# Fitting a nanobody to a bacterial peptidase domain

A protein surface that mixes greasy side chains, charges and exposed backbone is a demanding partner: a binder must cover the nonpolar parts while compensating the polar groups for the water they lose. That is the problem at this largely β-strand site on a bacterial peptidase S24/S26A/S26B/S26C domain-containing protein. Every structure and binding outcome here is computed, and nothing has been measured.

The target sequence: MEASSCSKAEPFALQVLGDSMQPEFMEGVVIVVDPEGIVRDGCYVVALDLKDEYTFRQYRAYDEKHFLVPLNDLYETEAFKGPTHIKGVVIQQAGKRRKDRKFY

The starting nanobody: QVQLQESGGGLVQAGGSLRLSCAASGRTFSRYTMGWFRQAPGKEREFVATVSWSGGSTVYADFVKGRFTLSRDNAKNMVYLQMNSLKPEDTAVYYCGAIKPGIGVLAVEAVSYWGQGTQVTVSS

Computed backbone of the complex, before any changes:
């Protein structure tokens, strides 16, 4: 029976760490990451960079090249291998109250 | 290279206390987010507490409920976890972990360096 190995990946919550994605994502907020989320230019992602290290960035695509873009311009944009290295798409940001939730 | 070495684990009765220490080496280490994670047999490693370098921000897992206190001494490159009111459910191997600056998320998968772990056993 192969069904158990084919289970859908569920969305999961991560806490934002540091200031690399400010001002949109402040340190300490919770993001919901969907491994099955739709990847498109401008979406926010958790991905593996060229060193195979996890990072939280905005995905940008230009002229068939792929980039991991920090929203805080004190950090540098880096190229990466593209959508096959995206581990999930951010679909929600949650604040302290349910009214502070933001959907993507 | 960044190296992490835990100490302070042991056997303690429920309601007791232990203080874990993590000795870290590496000059860039002072800018890492440092934390404690734990793993009980047959379970996934889980977050316990972290402190960021950027402002001393400290985050605790919900199950801590004020029983544990994280502190950091950047001059000595040390991270401490004071564990009070210990419960049998706290029995696990406790790991020190380090997340590089700029990663952006707190996740087990984002940890770049792990210590070897120190066993904490809480008897009833």
């Amino acid at each position: 029976m192969e069904a158990s190995s084919c289970s859908k990946a569920e969305p999961f919550a991560l806490q934002v760490l540091g200031d690399s994605m400010q001002p949109e994502f402040m340190e300490g907020v919770v993001i919901v990451v969907d491994p099955e989320g739709i990847v498109r230019d401008g979406c926010y992602v958790v991905a593996l960079d060229l060193k195979d290290e996890y990072t939280f960035r905005q995905y940008r695509a230009y002229d068939e090249k792929h980039f991991l873009v920090p929203l805080n311009d004190l950090y540098e944009t880096e190229a990466f291998k593209g959508p096959t290295h995206i581990k999930g798409v951010v679909i929600q940001q949650a604040g302290k109250r349910r009214k502070d939730r933001k959907f993507y | 290279q960044v190296q992490l070495q835990e100490s302070g684990g042991g056997l303690v009765q429920a309601g007791g206390s232990l203080r874990l220490s993590c000795a870290a080496s590496g000059r860039t280490f002072s800018r890492y987010t440092m934390g404690w994670f734990r793993q009980a047999p047959g379970k996934e490693r889980e977050f316990v507490a972290t402190v960021s370098w950027s402002g001393g921000s400290t985050v605790y897992a919900d199950f801590v409920k004020g029983r544990f206190t994280l502190s950091r001494d950047n001059a000595k490159n040390m991270v401490y976890l004071q564990m009070n009111s210990l419960k049998p459910e706290d029995t696990a191997v406790y790991y020190c972990g380090a997340i590089k600056p700029g990663i952006g998320v707190l996740a087990v998968e984002a940890v770049s360096y792990w210590g070897q772990g120190t066993q904490v056993t809480v008897s009833s």

Numbering runs sequentially along each chain, without an antibody scheme. Each step changes the binder and compares it with the reference, the best design so far.

## Lys100Pro + Val105Ala + Ala107Leu

Is this variant an improvement over the starting design? No, it is a large predicted step backward, with no reliable docking. In CDR3, Lys100 forms a salt bridge with target Glu53, Val105 rests against target Leu14 and Phe56, and Ala107 grazes that same leucine. Losing the charge, shrinking the valine or enlarging the alanine could each be responsible.

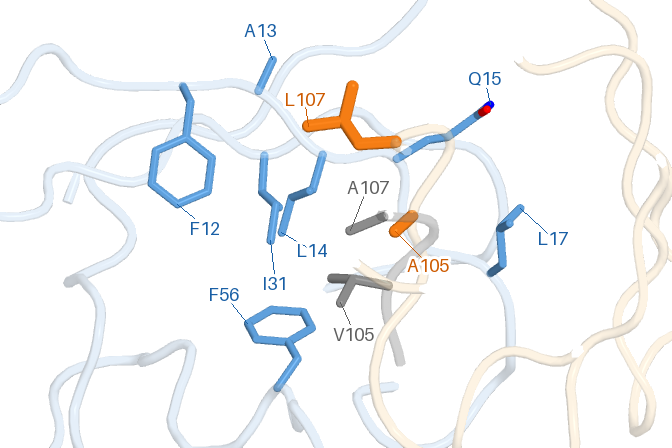
Val105Ala and Ala107Leu near target Leu14 and Phe56, with old side chains gray, new ones orange and target residues blue. Only one of the repeated predictions is pictured each time, with dashes for its possible hydrogen bonds; some don't hold up in repeat predictions, and the text doesn't count them.

## Thr33Arg

True or false: Thr33Arg would favor binding. False; it is predicted to disfavor it, and the complex becomes uncertain. Thr33, in CDR1, lies against target Leu17, probably a poor neighbor for a long, charged arginine.

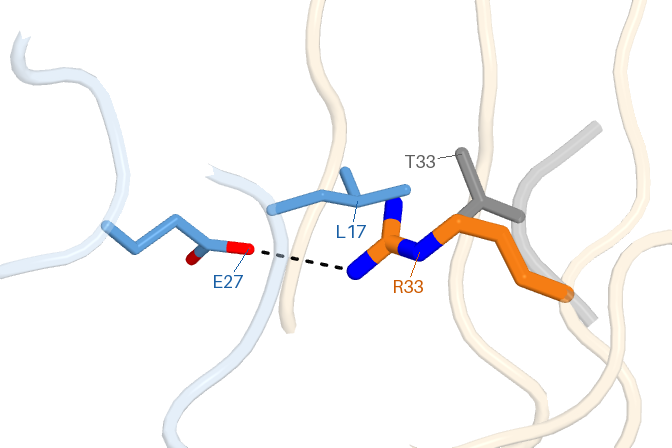
Thr33Arg with target Leu17 and Glu27.

## Ser54Asp + Ser57Ala + Ile103Asp + Leu106Ile

Is this variant a stronger binder? No, it is predicted to be far weaker and finds no convincing fit. The CDR2 serines contribute little contact, but Ile103 and Leu106 hydrogen-bond backbone to backbone with target Phe56 and Gln15, respectively. Ile103 also leans on target Tyr54, where aspartate might be costly to bury, though no change is isolated.

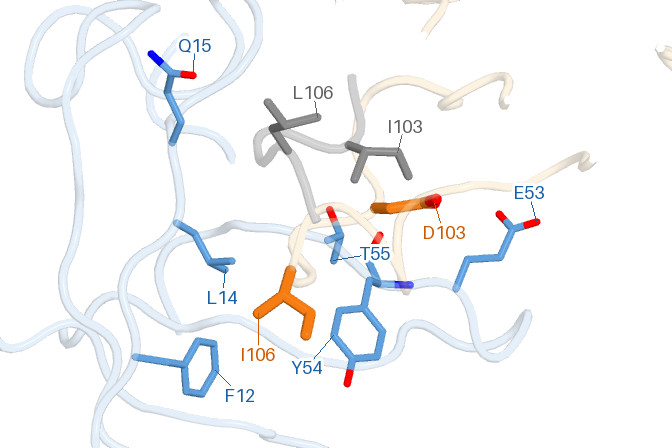
Ile103Asp and Leu106Ile laid onto the earlier pose, near target Gln15 and Tyr54.

## Val105Leu

Does Val105Leu do anything to binding? Yes, it sharply weakens predicted binding, leaving no dependable pose. Valine branches at its β-carbon, right beside the backbone, while leucine branches farther out. The space by target Leu14 and Phe56 apparently demands a particular shape as well as hydrophobicity.

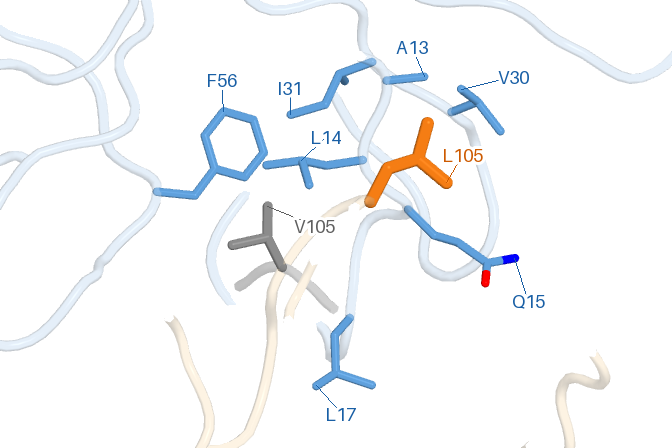
Val105Leu laid onto the earlier pose, near target Leu14 and Phe56.

## Val59Ile + Gly102Lys + Ile103Tyr

Would these changes be worth keeping? No, predicted binding declines steeply and the docking is unresolved. Val59 only brushes target Gln15, while Gly102 hydrogen-bonds through its backbone to target Arg57. Lysine there might repel the arginine, or tyrosine at 103 might crowd target Tyr54.

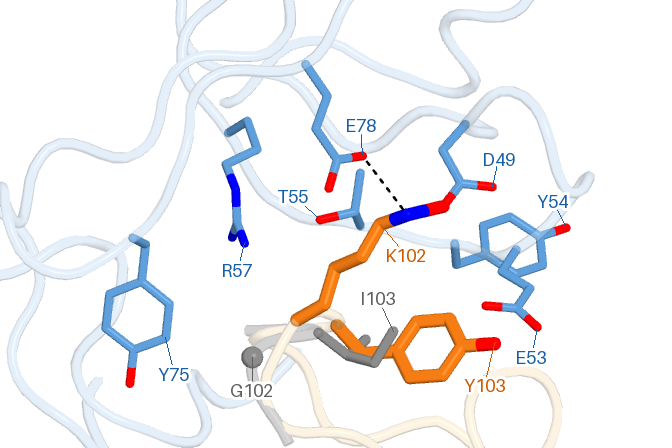
Gly102Lys and Ile103Tyr near target Tyr54, Thr55 and Arg57.

## Ser52Gly + Lys100Leu + Val105Ser

What is this trio likely to do to binding? Likely diminish it greatly, as no credible complex emerges. Ser52 scarcely reaches target Glu27, so the likelier causes are losing the salt bridge to target Glu53 and placing a polar serine against target Leu14 and Phe56.

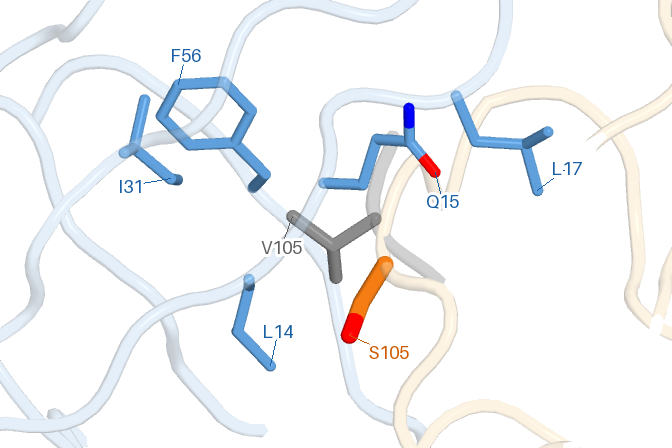
Val105Ser laid onto the earlier pose, near target Leu14 and Phe56.

## Leu106Ala

Is Leu106Ala an improvement over the reference? Yes, a predicted improvement, and it becomes the reference. Alanine keeps the backbone hydrogen bond with target Gln15, but trades leucine's packing against that residue for contact with target Leu17. The smaller side chain may let CDR3 settle more comfortably.

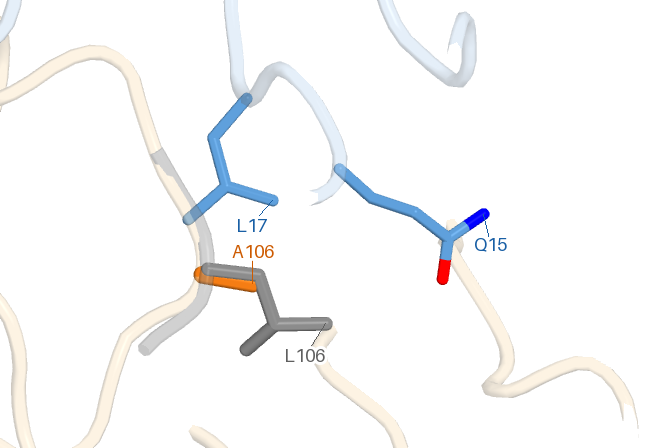
Leu106Ala with target Gln15 and Leu17.

## Ile103Val

True or false: Ile103Val would favor binding. True, by prediction, so it carries forward. Valine preserves the backbone hydrogen bonds to target Thr55 and Phe56, although packing on target Tyr54 disappears, as does Ala106's contact with target Leu17. These losses do not explain the gain, but suggest that the backbone matters most at 103.

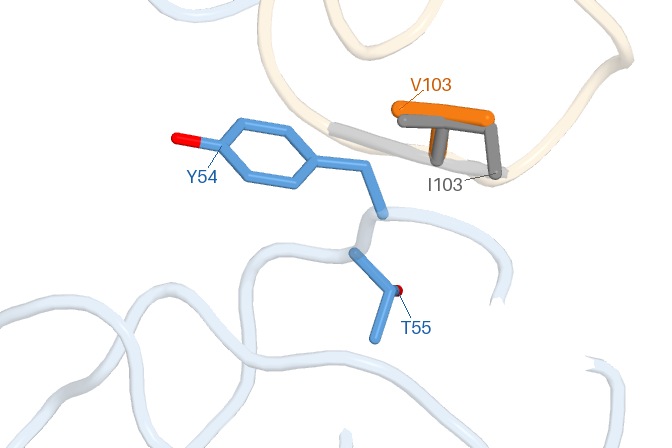
Ile103Val with target Tyr54 and Thr55.

## Ser54Asp + Val105Ile + Ala107Met

Is this variant a stronger binder than the reference? Yes, it is predicted to be stronger, and all three changes stay. Ile105 retains valine's β-branch and its contacts with target Leu14 and Phe56, while reaching target Val46. Met107 also reaches Val46, keeping alanine's current contacts with target Leu14 and Tyr54. Asp54, like the serine, has no lasting contact.

Meanwhile, target Leu17 exchanges binder partners Thr33 and Ile99 for Thr50, Val59 and Ala106. Fuller hydrophobic packing plausibly explains the gain, though no single change can claim it.

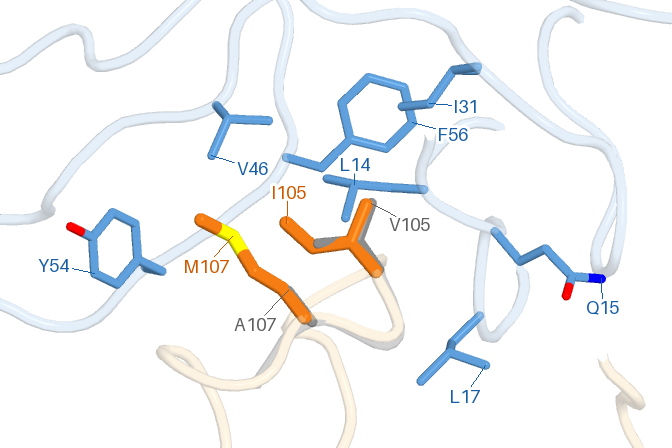
Val105Ile and Ala107Met with target Leu14, Val46, Tyr54 and Phe56.

## Phe29Leu + Arg31Asn + Met34Leu + Met107Ser

Does this set do anything to binding? Yes, it greatly weakens it in the model. The CDR1 positions stay clear of the target before and after, while Ser107 keeps target Leu14 but loses Val46 and Tyr54. That lost packing is the visible suspect, although the CDR1 changes could disturb the nanobody's own structure.

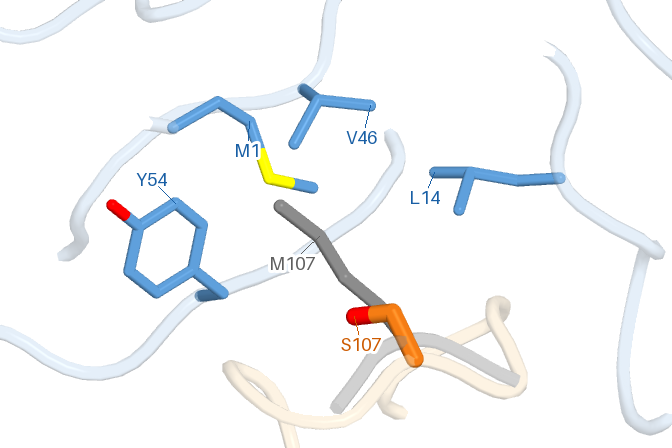
Met107Ser with target Leu14, Val46 and Tyr54.

## Val103Leu + Gly104Leu + Ile105Leu + Val111Ile

Would these changes be worth adopting? No, predicted binding falls heavily, with no trustworthy placement. Val111 has no steady target contact, but Gly104 pairs its backbone with target Leu17, and adding a side chain may obstruct that approach. The set also puts leucine at 105, already harmful alone, and removes the β-branch at 103.

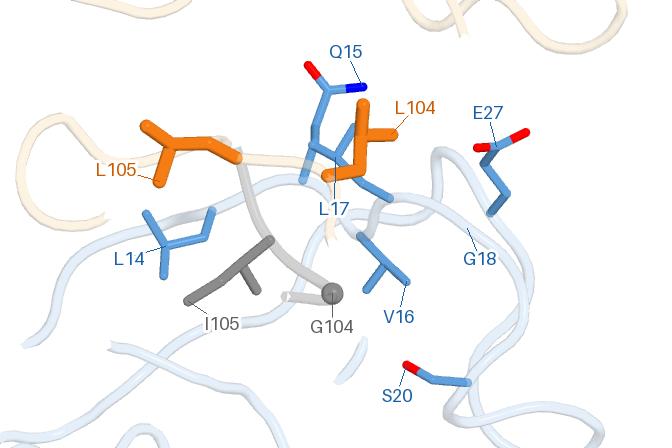
Ile105Leu and Gly104Leu laid onto the earlier pose, near target Leu14 and Leu17.

## Arg31Asn

What is Arg31Asn likely to do to binding? Likely nothing, and the reference stands. Neither side chain engages the target consistently, so this change probably did not drive the earlier loss in the set containing Met107Ser.

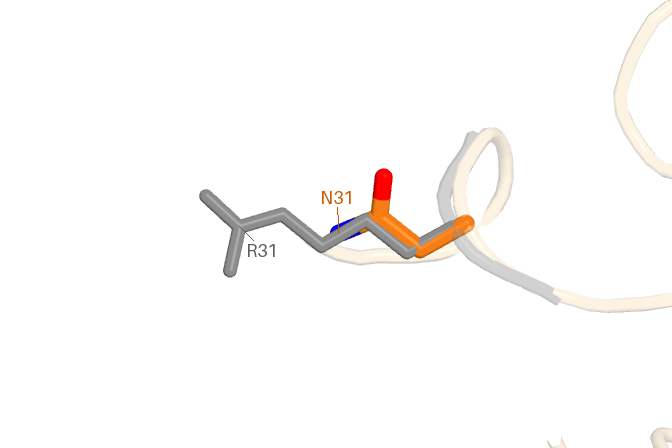
Arg31Asn, with no target residue close enough to draw.

## Ser57Leu + Gly102Thr + Ile105Tyr

Is this variant an improvement? No, it is a major predicted setback, without a settled binding arrangement. Ser57 now hydrogen-bonds to target Glu27, which leucine's side chain cannot do. Tyrosine may overfill the space among target Leu14, Val46 and Phe56, and threonine may strain the backbone that meets target Arg57.

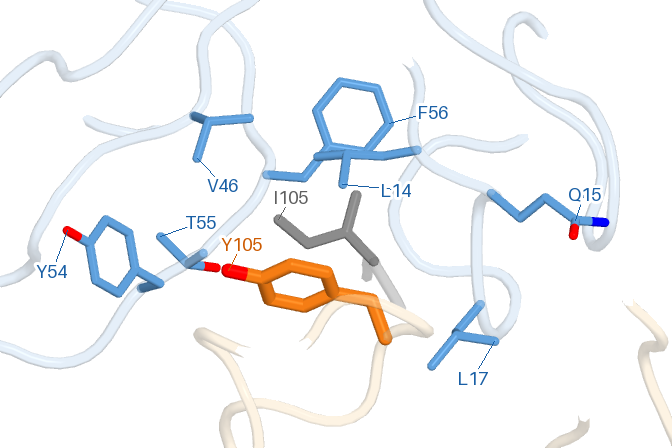
Ile105Tyr laid onto the earlier pose, near target Leu14, Val46 and Phe56.

## Thr50Ser + Gly104Leu + Ala106Asp + Ala110Leu

True or false: this combination would favor binding. False; it is predicted to disfavor it strongly, and the docking loses definition. Ala110 merely skims target Tyr54, but Thr50, Gly104 and Ala106 all meet target Leu17. Trimming the first, enlarging the second and charging the third could each spoil that fit.

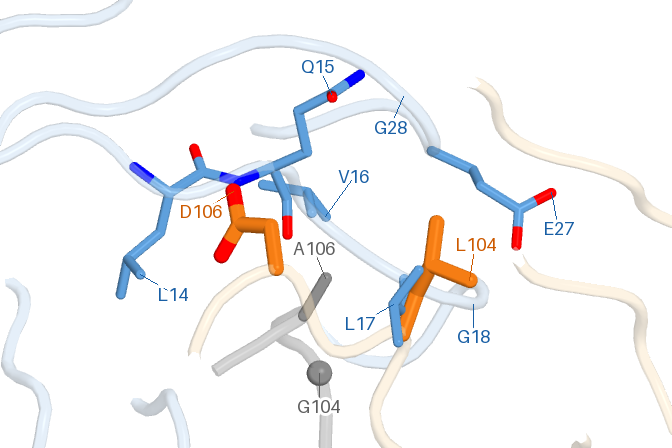
Gly104Leu and Ala106Asp laid onto the earlier pose, near target Gln15 and Leu17.

## Ser57Lys + Val59Asn + Gly104Phe + Ala106Met

Is this variant a stronger binder? No, it is computed to be much weaker, with its position on the target in doubt. Lysine might pair with target Glu27 in Ser57's place, but polar asparagine replaces a valine nestled against target Gln15, Leu17, Glu27 and Gly28. Bulk at 104 and 106 may also prevent close backbone pairing.

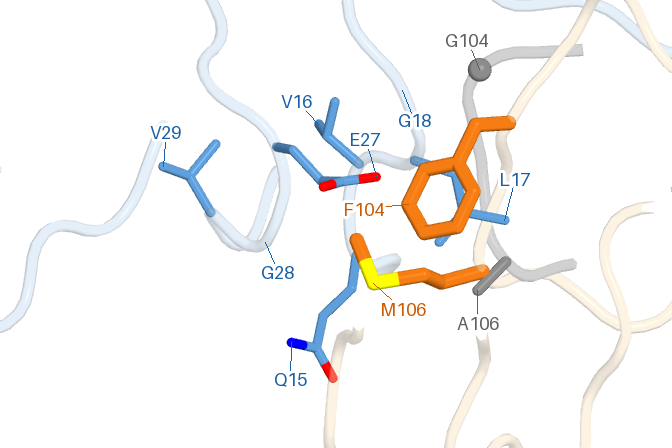
Gly104Phe and Ala106Met laid onto the earlier pose, near target Gln15, Leu17 and Glu27.

## Arg31Asn + Thr33Ile + Gly56Arg + Gly102Ser

Does this set do anything to binding? Yes, it strengthens predicted binding and becomes the reference. Ser102 keeps the backbone hydrogen bond to target Arg57 and adds one to target Thr55. Ile33 lightly touches target Leu17, which threonine had left, while positions 31 and 56 remain unengaged. The added bond is a plausible contributor, but serine is never tested alone.

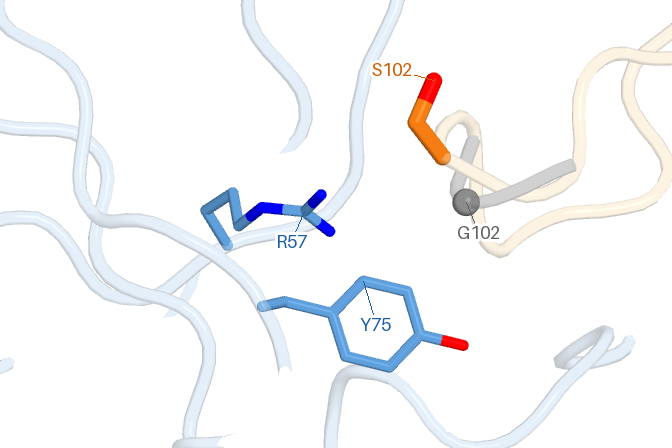
Gly102Ser with target Arg57 and Tyr75.

## What this target wants

That last design is the best overall, with a confidently modelled interface and far better predicted binding than the start.

Its sequence: QVQLQESGGGLVQAGGSLRLSCAASGRTFSNYIMGWFRQAPGKEREFVATVSWDGRSTVYADFVKGRFTLSRDNAKNMVYLQMNSLKPEDTAVYYCGAIKPSVGIAMVEAVSYWGQGTQVTVSS

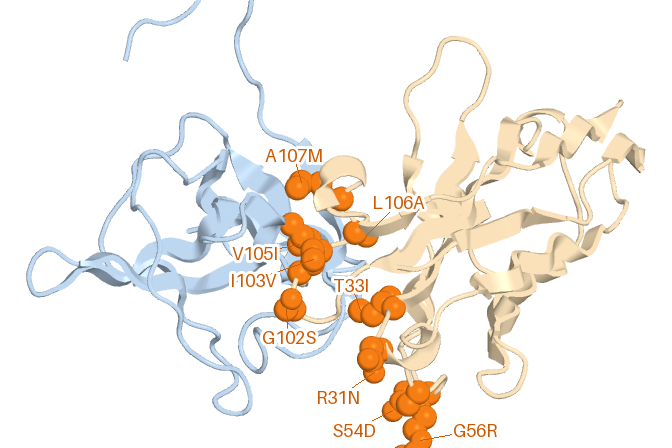
The final complex, with the target pale blue, the binder pale orange and side chains that differ from the start as orange spheres.

The predictions favor a CDR3 whose backbone at 102, 103, 104 and 106 hydrogen-bonds to the target around Thr55 to Arg57 and at Gln15 and Leu17. Compact residues suit this stretch: serine or glycine at 102, valine at 103, glycine at 104 and alanine at 106. The target's hydrophobic patch of Leu14, Val46, Tyr54 and Phe56 appears to want β-branched isoleucine at 105 and a long, flexible methionine at 107.

Around that core, the favored design pairs Lys100 with target Glu53 and Ser57 with target Glu27. Thr50 and Val59 cover target Leu17, Glu109 rests on target Tyr54, and framework Phe47 and Tyr60 meet target Gln15. Binder Lys65 sits near target Lys96, a possible repulsion left untested.

The clearest things to avoid are leucine at 105 and arginine at 33, each predicted to hurt alone. Combined changes also argue, less directly, against bulk at 104, acidic residues at 103 or 106, polar residues at 105 or 107, and losing the positive charge at 100.